The target was the endonuclease NucS from Pseudomonadota.

Target sequence: MQAALRLNIEQLEPGLCIIDEGKERSVDSGFIDITARDAQRRTVVIELKTGVAGQRAIAQILSYMGDVLIAEDSVDTRGILVAGDFDDKAIAASRVVPNLTLKKYKVEFSFETAE

Starting antibody Fv, numbered sequentially along each chain: VH: QVQLQQSGAELAKPGASVNLSCKASGYTFTDGYMHWVKQRPGQGLEWIGYINPKYGKASYNQQFKDKATLTADKSSSTAYMQLSRLTYEDSSVYYCARDYNRAELESEDGDVWGTGTTVTVSS VL: DVLMTQIPLSLPVSLGDQASISCRSSQNSKNENLEKFIEWYLQKPGQSPKLLIYKASNRLSGVPDRFSGSGSGTDFTLKISRVEAEDLGVYYCFQDFHRPFTFGSGTKLEIK

Computed backbone of the complex, before any changes:
């Protein structure tokens, strides 16, 4: 899932450029799935959760955004939390975090018989 | 029309401080970063740092961290750079430049630079 | 700091000549993403710099199609297919991937 997102990062938001050197970024609070810059060179922390994301996912991405802000001495940060769906508590929490965007993904499968 | 109007030339003595201004017009001041660039006479360009005018947070080239202080005043749409403890090596033209949105260039003019402010440090 | 090395430092031409300016970064990203952060500027005498090329190869609106940028990895090139008088000045490459952001040393395009 993450590798497909990296290859198709501009589907998430036009102008995103990955800056984490192709691997999850280690910060004090854990490992950031994808670190990017947007079209205005803002640092974007991107987290991918399979299934339904709740309050814990919000808290996790906020901690990563804070660690990046300090570690890069950057002038701001953004977050994009990507999940299959969001519970009501995650949506409610996101309303007071204007630099955090919640995005849903859809997956379509195609199958081919091996010979 | 997007414009950056820089303050006039400064003549200062070694050890003094100067405050350079960069007034933005023709766009929403808080929508883009403001960069500052130094150019010594007859020489190339050096990146000093940038500020996010929305939050007032700045980031600096380490070489300028004890020399330059970047601020922004949202009410006047003006970015400022203070240069402290001036030396003869600080004699230069100083530019402000607005960053741009690389995904929306049909609606933007790219980066916009001020005309520069000449600072002359002389005894 | 990332060093951006430009070659040549001075490029004398006749009007109508092709010009080629090289820019090499002392570092890349491990995912080969540096070209997305390469810009080219022209500074004419007595003027502020102006953006010509962003993301190594994309011309800014209003820049003539005689300008073309290319490159990947650590090596980038600006070409002018037929130099005109308005093209004279100093060209700078610039990277904003690695902090501090850095300009190349400049290439002066001038008449022979």
């Amino acid at each position: 899932m993450q590798a497909a997102l990296r290859l198709n990062i501009e589907q998430l938001e036009p102008g995103l450029c990955i800056i984490d050197e192709g691997k999850e970024r280690s910060v004090d609070s854990g490992f950031i799935d994808i670190t990017a810059r947007d079209a205005q060179r803002r640092t974007v922390v991107i987290e991918l959760k399979t299934g339904v994301a709740g309050q814990r996912a919000i808290a996790q991405i906020l901690s990563y955004m804070g660690d990046v802000l300090i570690a890069e001495d950057s002038v701001d940060t953004r977050g994009i939390l990507v999940a299959g769906d969001f519970d009501d508590k995650a949506i409610a929490a996101s309303r007071v975090v204007p630099n955090l965007t919640l995005k849903k993904y859809k997956v379509e499968f195609s199958f081919e018989t091996a010979e | 029309q997007v414009q950056l109007q820089q303050s006039g030339a400064e003549l200062a003595k070694p050890g003094a401080s100067v405050n350079l201004s960069c007034k933005a017009s023709g766009y929403t001041f808080t929508d883009g970063y403001m960069h500052w660039v130094k150019q010594r006479p007859g020489q190339g360009l050096e990146w000093i740092g940038y500020i996010n005018p929305k939050y007032g947070k700045a980031s600096y080239n380490q070489q300028f961290k004890d020399k330059a202080t970047l601020t922004a005043d949202k009410s006047s749409s003006t970015a400022y750079m203070q240069l402290s403890r001036l030396t003869y090596e600080d004699s230069s033209v100083y530019y402000c430049a607005r960053d741009y949105n690389r995904a929306e260039l049909e609606s933007e003019d790219g980066d916009v630079w001020g005309t520069g402010t000449t600072v002359t440090v002389s005894s | 700091d990332v060093l951006m090395t430009q070659i040549p430092l001075s490029l004398p031409v006749s009007l109508g000549d092709q010009a080629s300016i090289s820019c090499r970064s002392s570092q890349n990203s491990k995912n080969e993403n540096l070209e997305k952060f390469i810009e080219w500027y022209l500074q004419k005498p007595g003027q502020s710099p102006k953006l010509l090329i962003y993301k190594a190869s994309n011309r800014l609106s209003g820049v003539p199609d005689r300008f073309s940028g290319s490159g990947s990895g650590t090596d980038f090139t600006l070409k002018i297919s037929r130099v005109e008088a308005e093209d004279l000045g100093v060209y700078y490459c610039f990277q904003d991937f690695h902090r501090p952001f850095t300009f190349g040393s400049g290439t002066k395009l001038e008449i022979k």

None of these antibodies was made or assayed, so every structure and binding effect is a prediction.

The first mutant changed light-chain aspartate 96 to serine. Asp96, in CDR-L3, formed a salt bridge with target Arg41 and a backbone hydrogen bond to target Arg37. Placed in the incumbent, the starting design, the edit was predicted to be unfavorable to binding. Serine hydrogen-bonded to Arg41 but lost both original bonds, while heavy-chain Asp99 and light-chain Glu39 paired with the arginine. That rearrangement apparently did not make up for the losses.

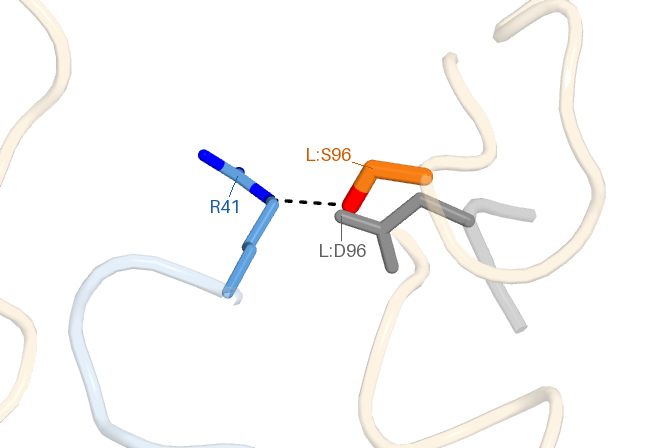
Light-chain aspartate 96 to serine beside target Arg41, with the old side chain gray, the new one orange and the target blue. Throughout, dashed lines are the polar contacts of just the one model drawn; the text goes by what most predictions agree on, which may be fewer bonds.

Next came heavy-chain tyrosine 33 to phenylalanine, in CDR-H1. Tyr33 lay against target Arg42, Val75 and Asp76, and hydrogen-bonded to Asp76. The mutant performed worse than the incumbent in the prediction. It could not be placed reliably on the target, but since phenylalanine lacks only the hydroxyl, that polar group probably mattered.

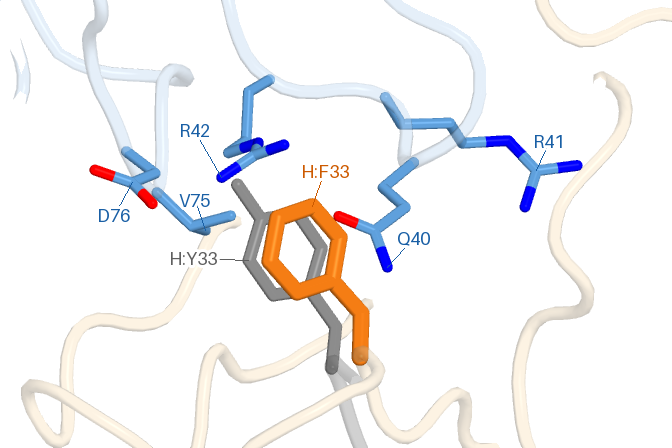
Heavy-chain tyrosine 33 to phenylalanine, with target Arg42, Val75 and Asp76.

Heavy-chain tyrosine 55, which rested on target Asp76 from CDR-H2, was changed to histidine. With this edit, predicted binding held steady, and the incumbent stayed. Histidine hydrogen-bonded to Asp76 and the backbone of target Val75, but other contacts disappeared, including those of light-chain Lys36 and Phe37 with target Arg41. Gains and losses may have canceled.

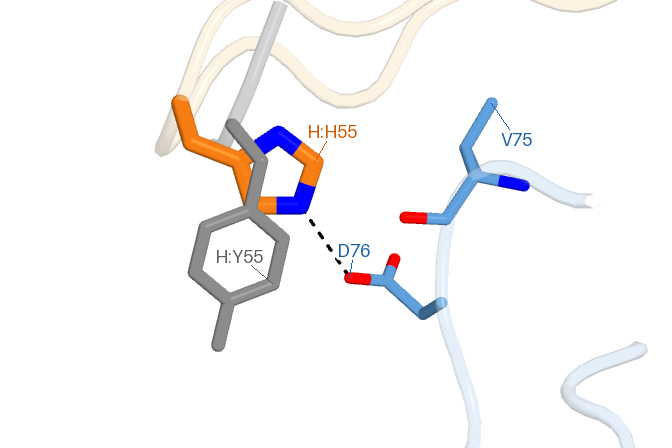
Heavy-chain tyrosine 55 to histidine, with target Val75 and Asp76.

In CDR-L1, light-chain lysine 30 to arginine replaced a residue that leaned on target Glu21. The edit appeared strongly unfavorable to predicted binding. No dependable binding arrangement emerged. The positive charge was preserved, so arginine's broader tip may have fitted poorly.

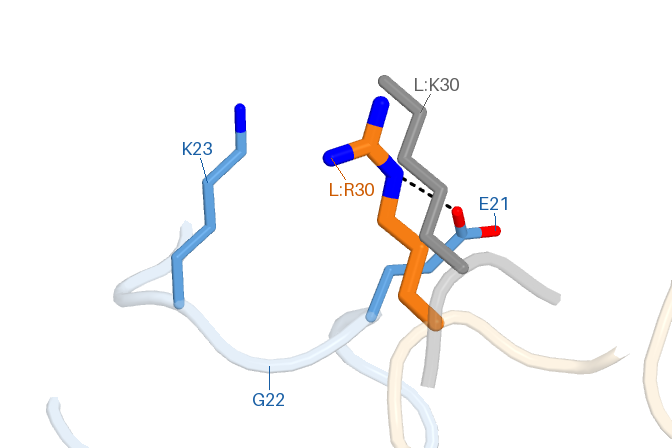
Light-chain lysine 30 to arginine, with target Glu21, Gly22 and Lys23.

Heavy-chain tyrosine 100 to tryptophan enlarged a CDR-H3 residue that only grazed target Ala39 and Gln40. This mutant was computed to perform far worse than the incumbent. Its position on the target was uncertain, and the tyrosine's sparse contacts did not explain so large a loss.

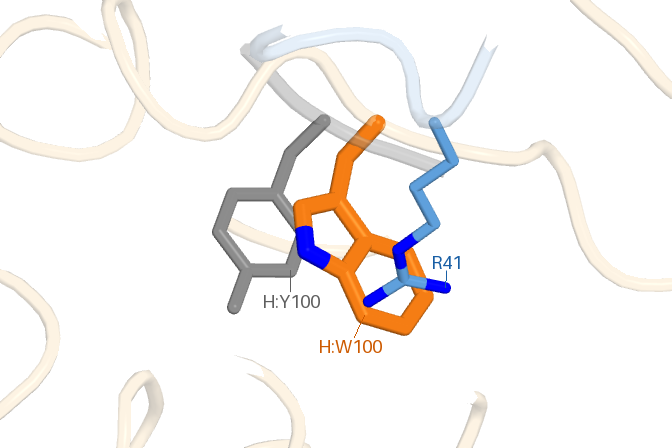
Heavy-chain tyrosine 100 to tryptophan, with target Arg41.

In the same loop, heavy-chain arginine 102 was changed to tryptophan. Arg102 hydrogen-bonded to the backbone of target Ala39 and lay against target Arg41, putting like charges together. With tryptophan, predicted binding improved, and the mutant became the incumbent. The ring spread over target Gly15, Cys17, Asp38, Ala39 and Arg41, and the backbone-to-backbone bond with Ala39 survived. Heavy-chain Asp99 and Tyr100 also engaged Arg41, although some light-chain contacts were lost. Relief of repulsion and broader packing probably both helped.

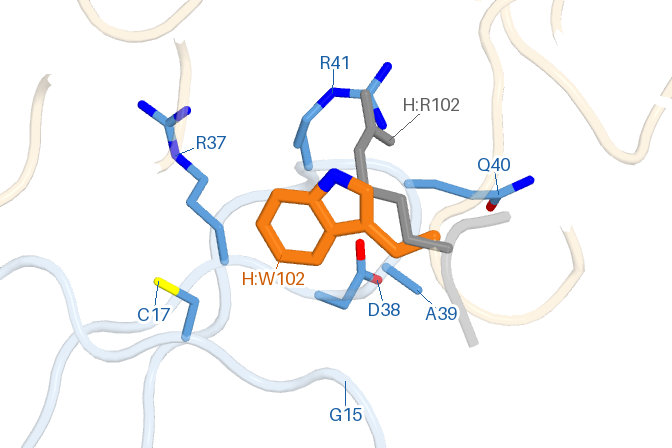
Heavy-chain arginine 102 to tryptophan, with target Gly15, Cys17, Asp38, Ala39 and Arg41.

The next edit was heavy-chain tyrosine 100 to arginine. Tyr100 now packed against target Arg41 and hydrogen-bonded to it through its own backbone. In the Trp102 incumbent, the edit was predicted to be highly unfavorable. The model found no convincing complex. A positive charge beside Arg41 may have hurt, though neutral tryptophan had also fared badly, suggesting a need for tyrosine's particular shape.

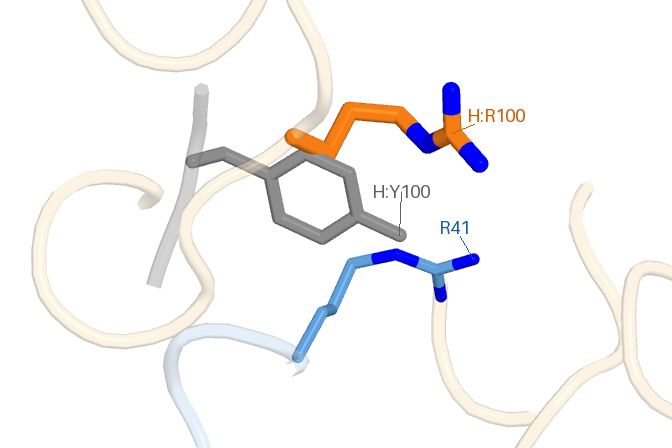
Heavy-chain tyrosine 100 to arginine, with target Arg41.

Heavy-chain tyrosine 55, by now only brushing target Pro98, was changed to threonine. The mutant was predicted to outperform the incumbent and replaced it. Threonine made only glancing contact with target Val75, and heavy-chain Tyr33 stopped packing against target Asp76. These contacts did not account for the gain, though the tyrosine ring was evidently dispensable.

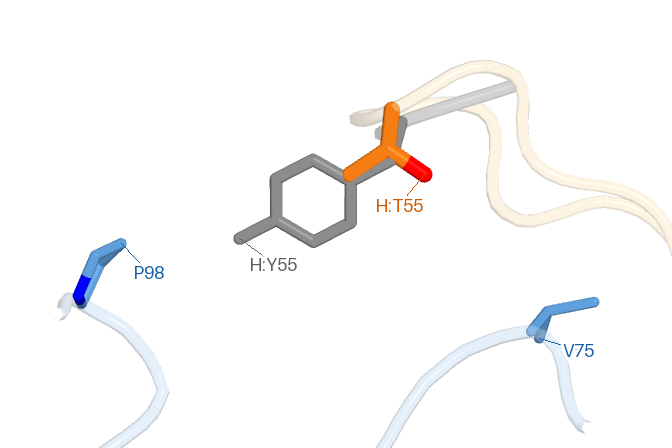
Heavy-chain tyrosine 55 to threonine, with target Val75 and Pro98.

Heavy-chain tyrosine 100 to asparagine put a small polar group in place of the ring lying on target Arg41. With this edit, computed binding weakened sharply. Again no trustworthy pose emerged. Larger, charged and smaller replacements had all done poorly, so tyrosine perhaps supported the loop's shape as well as touching the target.

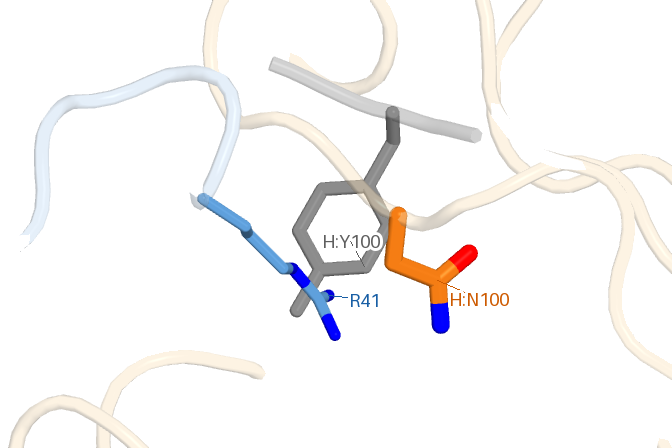
Heavy-chain tyrosine 100 to asparagine, with target Arg41.

Heavy-chain aspartate 99 to glutamate lengthened a CDR-H3 side chain that formed a salt bridge with target Arg41. In the incumbent, the edit was predicted to be very unfavorable to binding. Glutamate kept the bridge, so the contacts offered no explanation. Its extra methylene may have strained the loop.

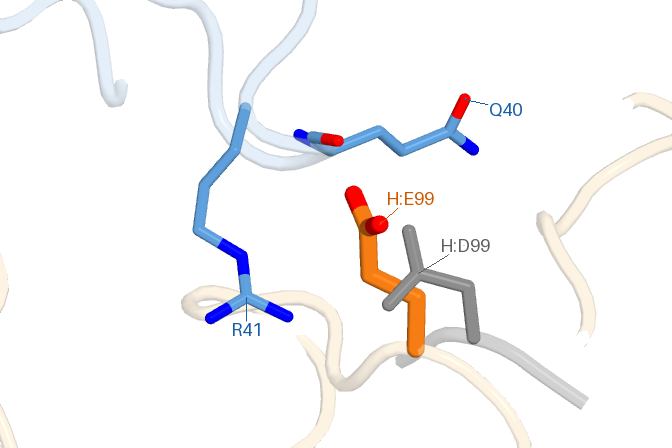
Heavy-chain aspartate 99 to glutamate, with target Gln40 and Arg41.

Light-chain aspartate 96, also salt-bridged to target Arg41, was then changed to asparagine. The mutant performed on par with the incumbent in the prediction and was not kept. Asparagine hardly reached target Arg37 or Arg41, so this bridge seemed expendable. Shape may have mattered more than charge here, although serine had been tried in a different background.

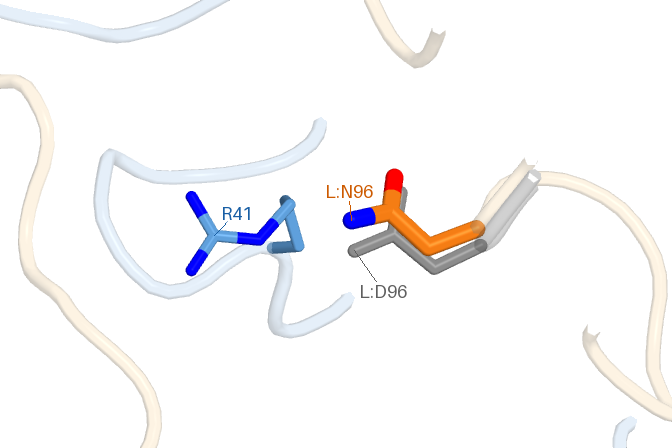
Light-chain aspartate 96 to asparagine, with target Arg41.

Heavy-chain glycine 32 to phenylalanine added a side chain where CDR-H1 had just skimmed target Gln40. With this edit, modelled binding improved, giving a new incumbent. The ring settled against Gln40, plausibly filling unused space, and light-chain Lys36 and Phe97 gained contacts with target Ile18 and Arg37, respectively. Heavy-chain Tyr33 lost its hydrogen bond to target Asp76, so that bond was not essential in this background.

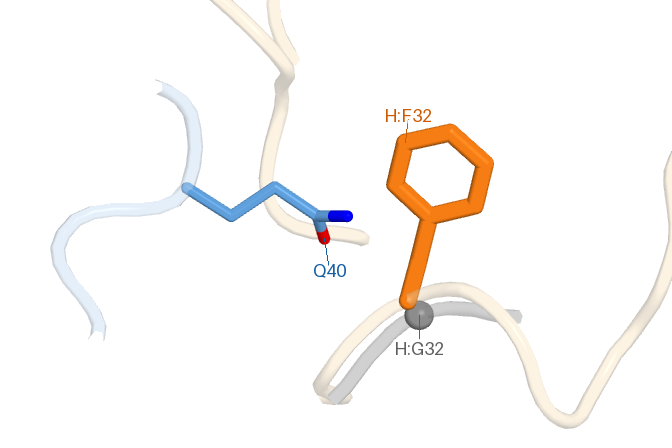
Heavy-chain glycine 32 to phenylalanine, with target Gln40.

Heavy-chain serine 107 to asparagine altered a CDR-H3 residue with no lasting target contact. The edit seemed inconsequential for predicted binding and was left out. Asparagine also stayed clear of the target, which probably explained the indifference.

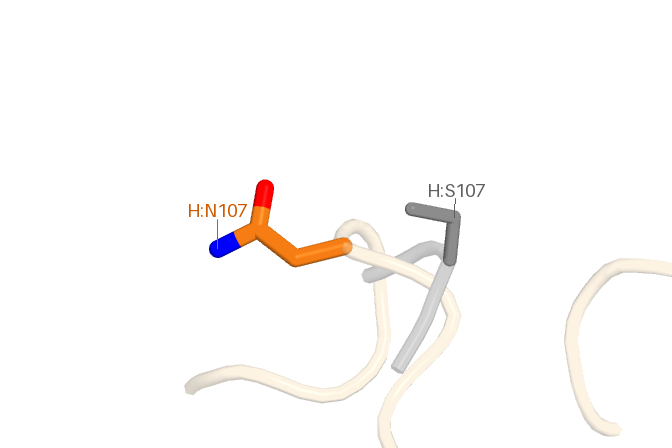
Heavy-chain serine 107 to asparagine, with no target residue near enough to draw.

Heavy-chain lysine 57, which rested on target Val75 from CDR-H2, was changed to arginine. The mutant was predicted to perform about as well as the incumbent, which stayed. Arginine additionally reached target Leu69 and hydrogen-bonded to the backbone of target Ser74. Such bonds may have gained little over bonds to water.

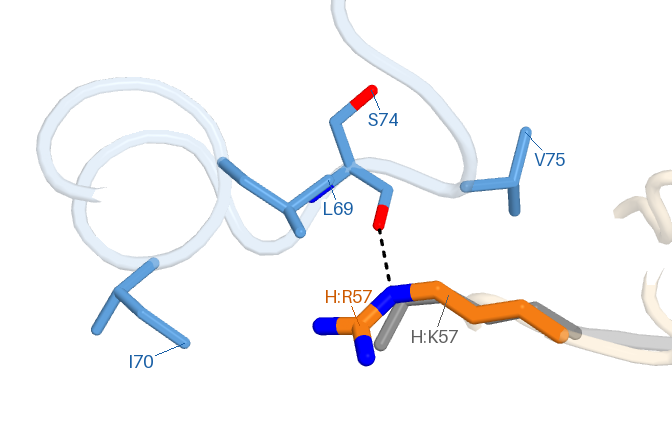
Heavy-chain lysine 57 to arginine, with target Leu69, Ser74 and Val75.

The best design carried three heavy-chain edits: arginine 102 to tryptophan, tyrosine 55 to threonine and glycine 32 to phenylalanine. It was predicted to bind far better than the start, with moderate confidence in its modelled interface.

Final sequence: VH: QVQLQQSGAELAKPGASVNLSCKASGYTFTDFYMHWVKQRPGQGLEWIGYINPKTGKASYNQQFKDKATLTADKSSSTAYMQLSRLTYEDSSVYYCARDYNWAELESEDGDVWGTGTTVTVSS VL: DVLMTQIPLSLPVSLGDQASISCRSSQNSKNENLEKFIEWYLQKPGQSPKLLIYKASNRLSGVPDRFSGSGSGTDFTLKISRVEAEDLGVYYCFQDFHRPFTFGSGTKLEIK

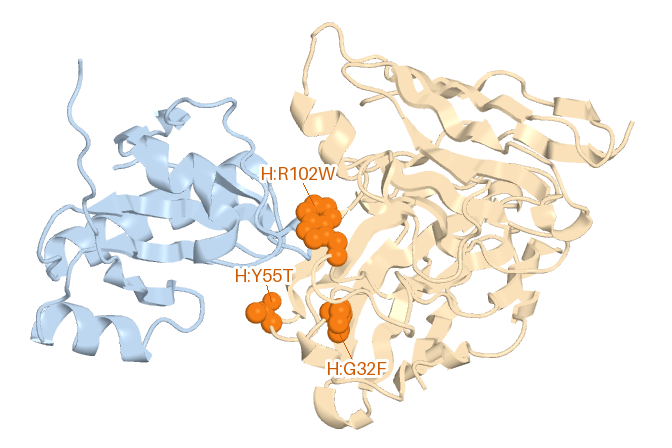
The final complex, with the target pale blue, the antibody pale orange and the changed side chains as orange spheres.

For this target, the predictions favored surrounding Arg41 with aromatic and acidic side chains: heavy-chain Trp102, Tyr100 and Asp99, supported by light-chain Phe37 and by aspartate or asparagine at light-chain 96. They also favored heavy-chain Phe32 against target Gln40, heavy-chain Tyr33 against target Arg42, Val75 and Asp76, and threonine at heavy-chain 55. Light-chain Phe37 and Phe97 covered target Ile19 and Arg37, although neither was varied.

The predictions argued against a positive charge at heavy-chain 102, replacing heavy-chain Tyr100, and serine at light-chain 96. They also disfavored seemingly mild swaps: glutamate at heavy-chain 99, phenylalanine at heavy-chain 33 and arginine at light-chain 30. Aromatic packing around target Ala39, Gln40 and Arg41 was favored, while extra hydrogen bonds near target Ser74 to Asp76 brought no predicted gain.